The target is barstar (barnase inhibitor) from Lachnospiraceae, possibly a single domain of it: MKNVLLSADGDIKVYSVPDIVEKNLEKIADEFSFEGGLFDVEDFIDWLNKYKYPYKKSVYIETIGCVGDVDELPDQYKNCKWYNF

The starting binder is a nanobody, numbered sequentially along its chain: QVQLVESGGGLVQAGGSLRLSCAASGSTSRISSMGWYRQAPGKQRDFLAVISRDGSPTYADSVKGRFTISRDNAKNTAYLQMNSLKVEDTAVYYCAALVRLGRASMYWGQGTQVTVSS

The predicted pose of the binder on its target:
Amino acid sequence: MKNVLLSADGDIKVYSVPDIVEKNLEKIADEFSFEGGLFDVEDFIDWLNKYKYPYKKSVYIETIGCVGDVDELPDQYKNCKWYNF
Amino acid sequence: QVQLVESGGGLVQAGGSLRLSCAASGSTSRISSMGWYRQAPGKQRDFLAVISRDGSPTYADSVKGRFTISRDNAKNTAYLQMNSLKVEDTAVYYCAALVRLGRASMYWGQGTQVTVSS
Repeated sequence: MKNVLLSADGDIKVYSVPDIVEKNLEKIADEFSFEGGLFDVEDFIDWLNKYKYPYKKSVYIETIGCVGDVDELPDQYKNCKWYNF
Repeated sequence: QVQLVESGGGLVQAGGSLRLSCAASGSTSRISSMGWYRQAPGKQRDFLAVISRDGSPTYADSVKGRFTISRDNAKNTAYLQMNSLKVEDTAVYYCAALVRLGRASMYWGQGTQVTVSS
């Protein structure tokens, strides 16, 4: 499990996801957008947990708010992959 | 901005094949994934296939085994090889590209008609 940053026009949310999801984050998030056409963090996580990786679920960690750039992130998240829907 | 132009549509007999092309132009360096949809009259637009930047494809169950998506990153072009075509494949086929320039944005082509006759 690895932490990733997800956002859609607002607050950045931290999720713990399977290593395969983190490794392929752009690819998997793009697949979601093409299959559903939605740009929503919670719907993406629900789709992962129901249809793609139901036995190794992604979990919400926290919301870290809106930031203007990576230098405003908490140190523990500065090297995490970030996907903005 | 990204512009998408589909080609290769037309009339084909059932059991036949067509190859669709989608050429992307403009600010193409940030295209992450390209894909294909279709829309039959009176129906919702259906997802068919998507191909990632590294060439990994994903297919809708309805076309798996009959359709093959590919891309040429040097030409910024995606292809849809359609085999064993059926009358129910008749639709307007749309190309889409997901562009990541900060926020992700979906760009669409104008569509190309595919008509499968019995």

All structures and binding effects described here are predicted by computation, and none is measured in a laboratory.

What does S32Y do in CDR1 of the binder? Predicted binding is reduced. The substitution replaces a small polar side chain with a large aromatic one, but neither version settles into a reliable position on the target, so contacts cannot explain the difference. The starting sequence remains the template, the best design so far.

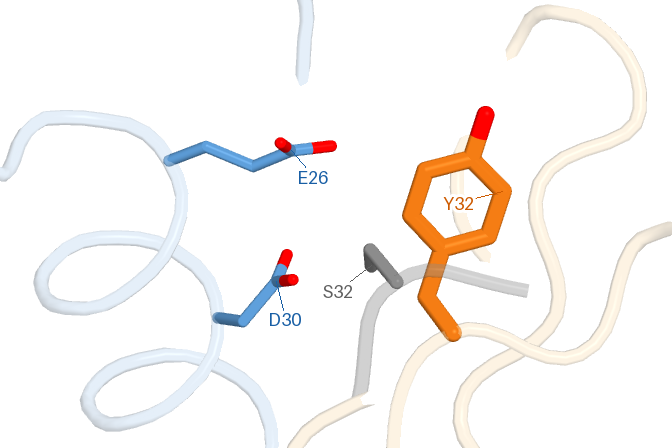
S32Y near target E26 and D30, with the old side chain in gray, the new one in orange and target residues in blue. Here and below, any dashes link polar atoms that lie close in one sampled model; a bond that most other predictions lack is treated as absent in the text.

How does D54G in CDR2 fare? It comes out behind in the prediction and is dropped. Glycine removes a negative charge and allows the backbone more freedom. With the placement uncertain both before and after, the loss cannot be traced to any contact.

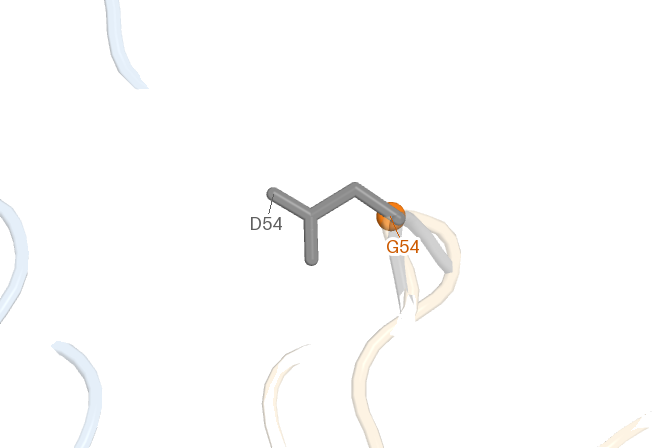
D54G, with the old binder laid onto the new pose and no target residue close enough to draw.

What happens with S56D, also in CDR2? Predicted binding is improved, and the binder now takes a well-defined position. D56 rests against K27, on a target helix, and forms a salt bridge with it. Serine cannot offer this pairing of opposite charges, which plausibly helps to anchor the loop. S56D enters the template.

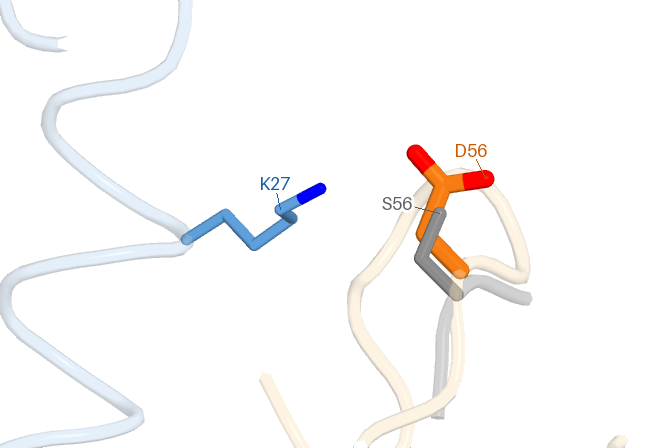
S56D beside target K27.

How does the binder respond to V50A in CDR2? The substitution is computed to be unfavorable. V50 packs against the aromatic ring of target F34, whereas the alanine variant has no dependable placement. Trimming valine to a methyl group probably leaves that hydrophobic ring less well covered. The template keeps V50.

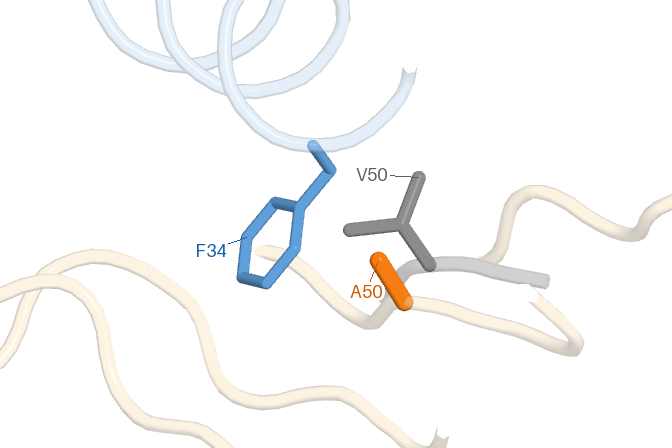
V50A beside target F34.

What comes of S33F in CDR1 + A104L in CDR3? The pair falls far behind in the prediction. Binder S33 hydrogen-bonds to target D30 and fits against D30 and F34, while binder A104 only grazes target F39, Y83, N84 and F85. With both enlarged, the binding geometry becomes uncertain. Phenylalanine lacks serine's hydroxyl, and either new side chain may crowd the interface, but this round cannot separate their effects. Neither is kept.

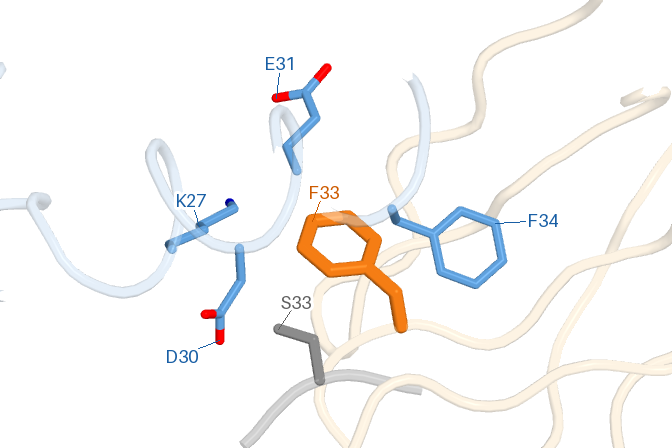
S33F among target K27, D30, E31 and F34.

What is the effect of S32R in CDR1 + R100K in CDR3? Predicted binding is sharply reduced. In the template, S32 touches target E26 and hydrogen-bonds to D30, and R100 lies against E26 and Y83, with a hydrogen bond to the latter. The variant cannot be placed reliably and is discarded. Arginine might seem suited to acidic neighbors, but it needs much more room than serine, and lysine has a different hydrogen-bonding geometry from arginine. Either change could be responsible.

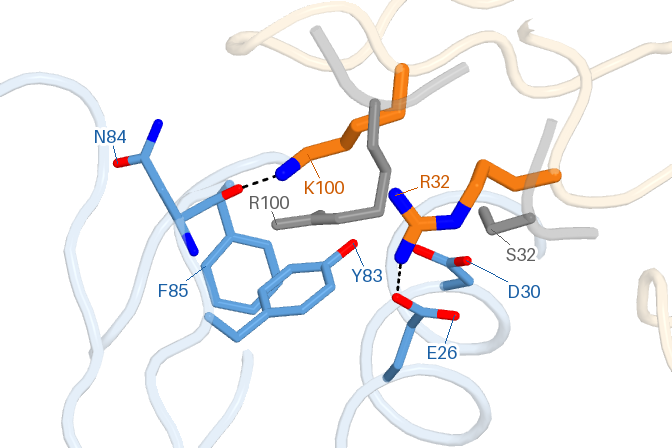
S32R + R100K near target E26, D30, Y83, N84 and F85.

Where does T58H in CDR2 + S105T in CDR3 lead? This variant is superior by the score. H58 keeps threonine's packing against target E31 and adds a hydrogen bond to E35, helped perhaps by the longer reach of its polar ring. Neither serine nor threonine at binder position 105 makes lasting contact with the target. The new hydrogen bond is an appealing explanation, although neither substitution is tested alone. Both join the template.

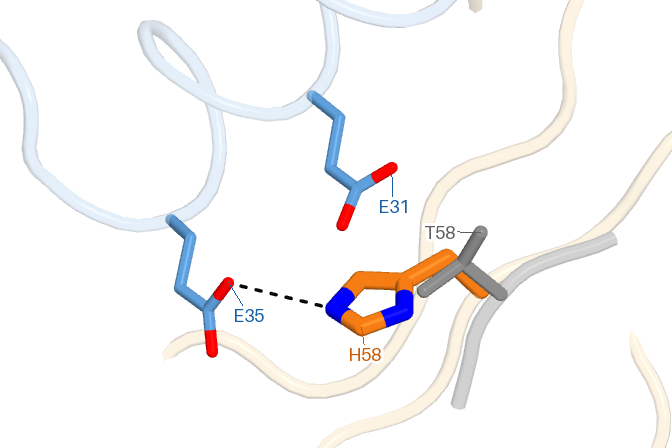
T58H beside target E31 and E35.

What does G35F do at the edge of CDR1? It is computed to be strongly unfavorable. Binder G35 only brushes target F34, and with phenylalanine in its place the complex loses its clear arrangement. Although aromatic rings often pack well together, the absence of a side chain here may be what leaves room for the target's ring. Glycine stays.

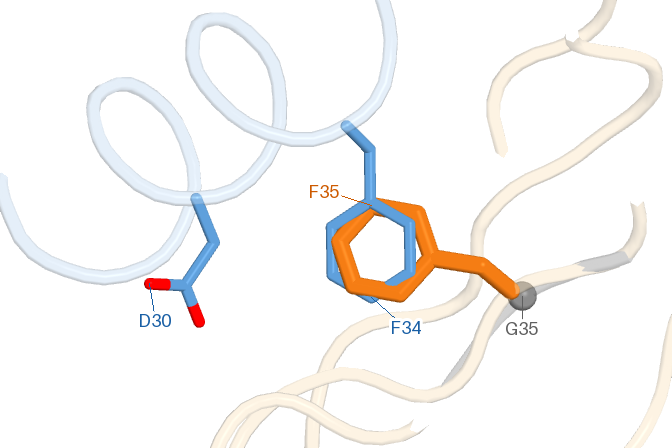
G35F near target D30 and F34, with the variant laid onto the earlier design's pose.

How does G35L + A104G, in CDR1 and CDR3, compare with the template? It is far inferior by the score and is set aside. Binder G35 lightly touches target F34, and A104 now packs against target F39 and F85; the variant has no trustworthy placement. Leucine may crowd F34, as suggested for phenylalanine, while glycine at 104 removes a packing methyl group and may loosen the loop. Their separate costs are unknown.

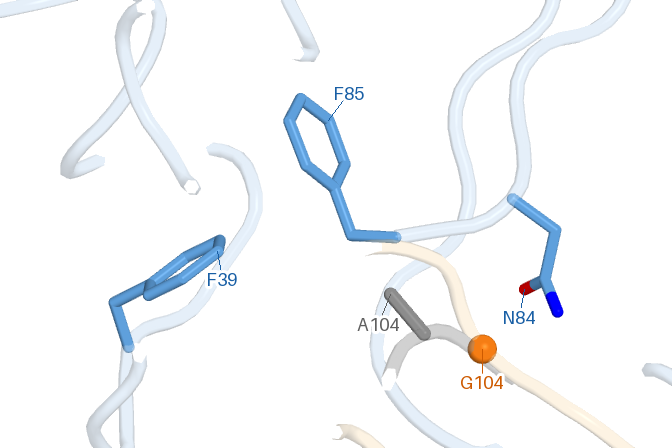
A104G near target F39, N84 and F85.

What follows from R100Q in CDR3? Predicted binding is greatly improved. R100 packs against and hydrogen-bonds to target Y83, and also bonds to the backbone of N84. Q100 gives up these contacts for a hydrogen bond to target D30.

Other binder residues change their contacts too: A96 gains packing against target F34, R103 gains it against N84, and A104 leaves F85 and settles against Y83. The shorter, neutral amide seems to let CDR3 seat itself better between the target's helical surface and its strand, so the benefit may extend well beyond the new bond. R100Q is carried forward.

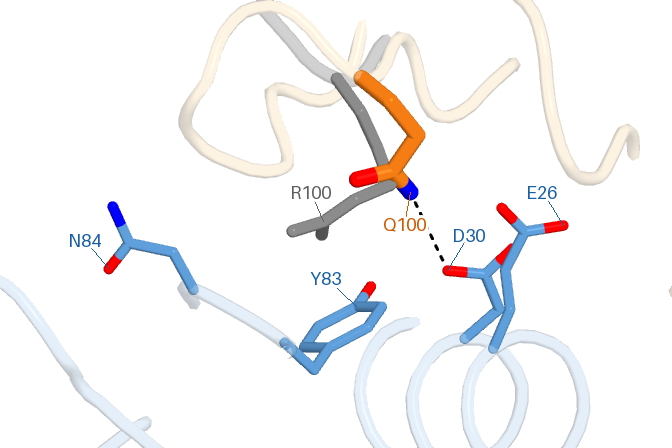
R100Q among target E26, D30, Y83 and N84.

What happens when CDR3 takes L98P? The design comes out far behind in the prediction. L98 packs against target D30 and F34, and the proline variant finds no convincing position. Proline has less hydrophobic reach, lacks a backbone NH and restricts the chain's shape, any of which could disturb this part of the interface. The template retains leucine.

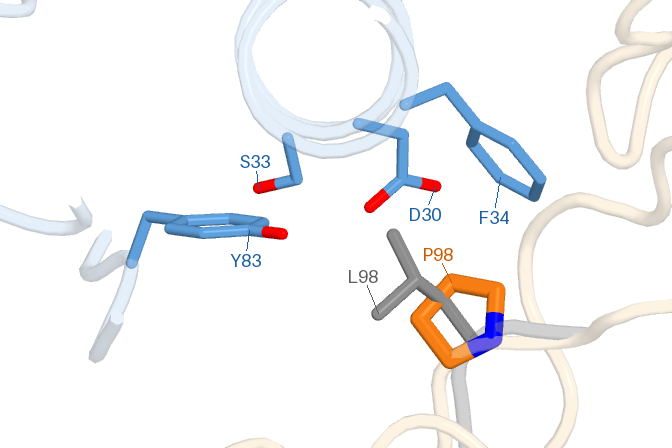
L98P near target D30, S33, F34 and Y83.

How does R53S + D56K in CDR2 turn out? The combination is computed to be highly unfavorable. R53 forms a salt bridge with target E26, whereas S53 has no persistent contact. K56 still touches target K27, but like charges now meet where D56 made a salt bridge. In CDR1, binder S33 also loses its backbone hydrogen bond to target D30 and its packing against F34. The lost charge pairing probably matters, though the cost cannot be divided between the substitutions. Both are rejected.

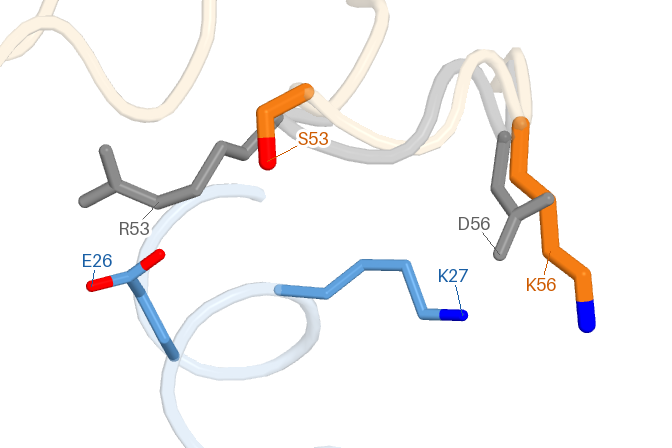
R53S + D56K beside target E26 and K27.

What results from S52D in CDR2 + A96K in CDR3? Predicted binding is much reduced, and the template stands. Binder S52 sits against target K27 and A96 against target F34, but the variant's placement is unresolved. Lysine brings length and charge to a hydrophobic contact, and aspartate may fit poorly where serine sits, despite the nearby positive charge. Either or both could explain the result.

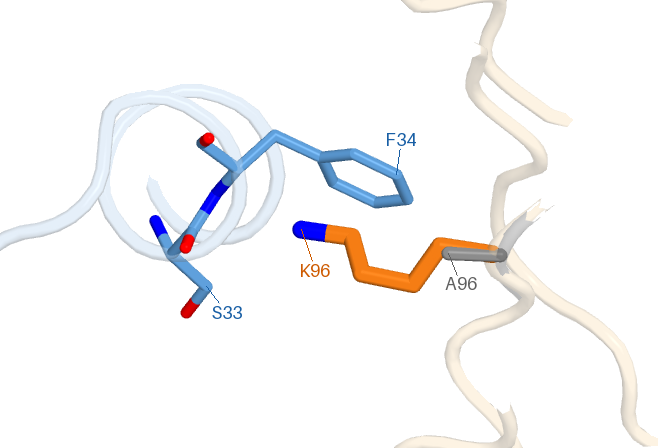
A96K near target S33 and F34, with the variant laid onto the earlier design's pose.

How about G35T in CDR1 + G102P in CDR3? This pair is markedly inferior by the score and is not retained. Binder G35 skims target F34, and the backbone of G102 hydrogen-bonds to target N84. Once both glycines are replaced, no clear binding arrangement remains. Threonine adds bulk near F34, and proline may prevent the loop shape that reaches N84. Every variant with a side chain at 35 fares badly in the prediction, although only G35F isolates that position.

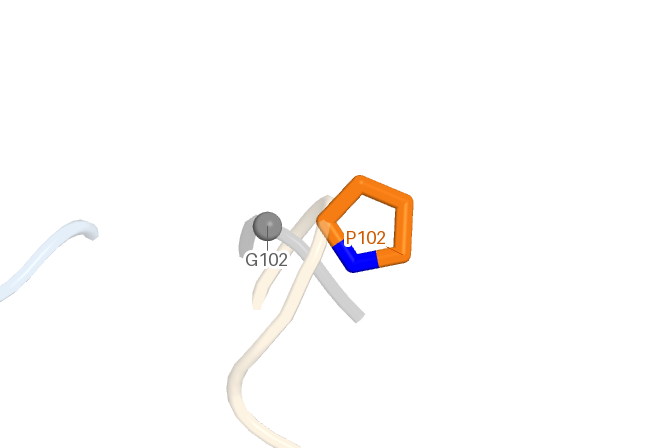
G102P, with the variant laid onto the earlier design's pose and no target residue close enough to draw.

What does R103K do in CDR3? Predicted binding is essentially unchanged. R103 lies against target D9, N84 and F85 and hydrogen-bonds to the backbone of F85. K103 keeps all of this except the N84 packing and adds a salt bridge to D9. That charge pair brings no evident net gain, so the template keeps arginine.

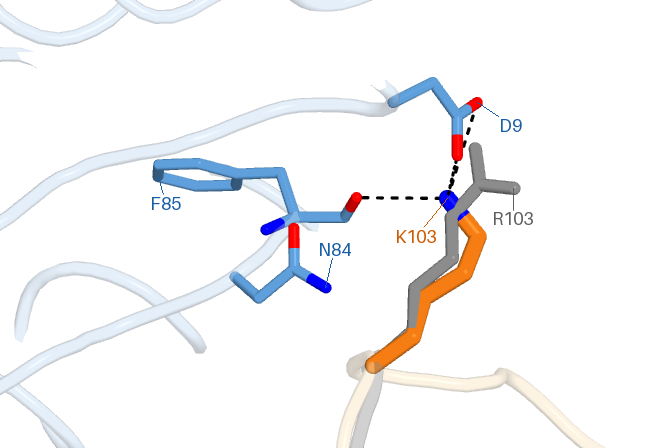
R103K beside target D9, N84 and F85.

How does S52E in CDR2 perform? It is computed to be very unfavorable. Binder S52 packs against target K27, while the glutamate variant cannot be positioned with any certainty. K27 is already paired with binder D56, and the target's E26, D30 and E31 lie nearby, so a larger, negative side chain may meet both crowding and repulsion. That reading also fits the earlier variant containing S52D. Serine stays.

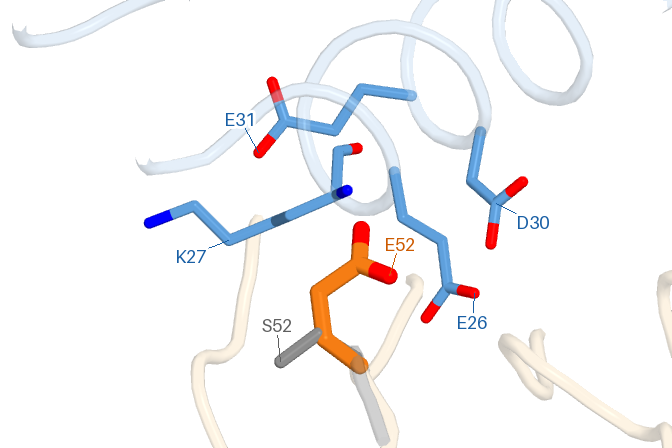
S52E near target E26, K27, D30 and E31, with the variant laid onto the earlier design's pose.

What is the effect of R103A in CDR3? The prediction puts it about level with the template. Alanine gives up arginine's packing against target D9 and its hydrogen bond to the F85 backbone, keeping only glancing contact with N84 and F85. Together with R103K, this suggests that the side chain here contributes little overall, however well connected it looks. The template is left as it is.

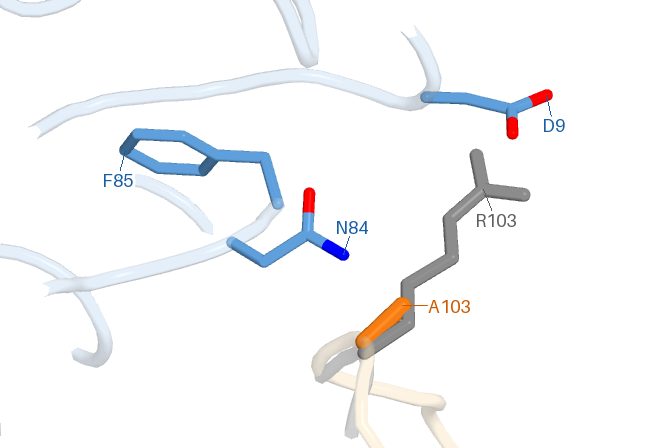
R103A near target D9, N84 and F85.

The best design overall carries S56D + T58H + R100Q + S105T. It has a confidently modelled interface and comes out far ahead of the start in predicted binding: QVQLVESGGGLVQAGGSLRLSCAASGSTSRISSMGWYRQAPGKQRDFLAVISRDGDPHYADSVKGRFTISRDNAKNTAYLQMNSLKVEDTAVYYCAALVQLGRATMYWGQGTQVTVSS

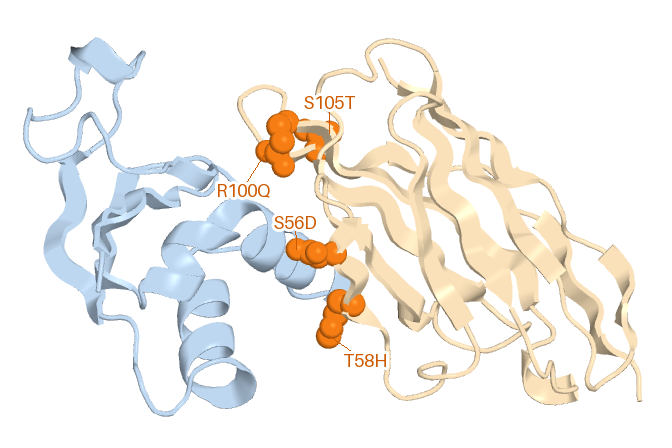
The whole final complex, with the target in pale blue, the binder in pale orange and side chains that differ from the start as orange spheres.

For this target, the predictions favor a close hydrophobic fit around its helical residue F34. Binder V50, A96, L98 and M106 supply it, along with framework residues F47 and Y37, the latter also hydrogen-bonding to the F34 backbone. Glycine at binder position 35 appears to leave the necessary room.

Around that center, the predictions favor polar groups matched to the target's helical charges: positive R53 for E26, negative D56 for K27, and H58 against E31 with a hydrogen bond to E35. Target D30 takes hydrogen bonds from neutral binder residues, namely small serines at 32 and 33 and glutamine at 100, which is strongly preferred to arginine. Along target Y83 and N84, binder G102 and A104 make backbone hydrogen bonds, and small residues seem to suit them. Position 103 tolerates arginine, lysine or alanine.

The predictions argue against adding bulk at binder position 35, trimming V50, placing proline at 98 or putting an acidic residue at 52. On the weaker evidence of paired substitutions, they also discourage large side chains at 33 and 96, proline at 102, and giving up the salt bridges made by R53 and D56.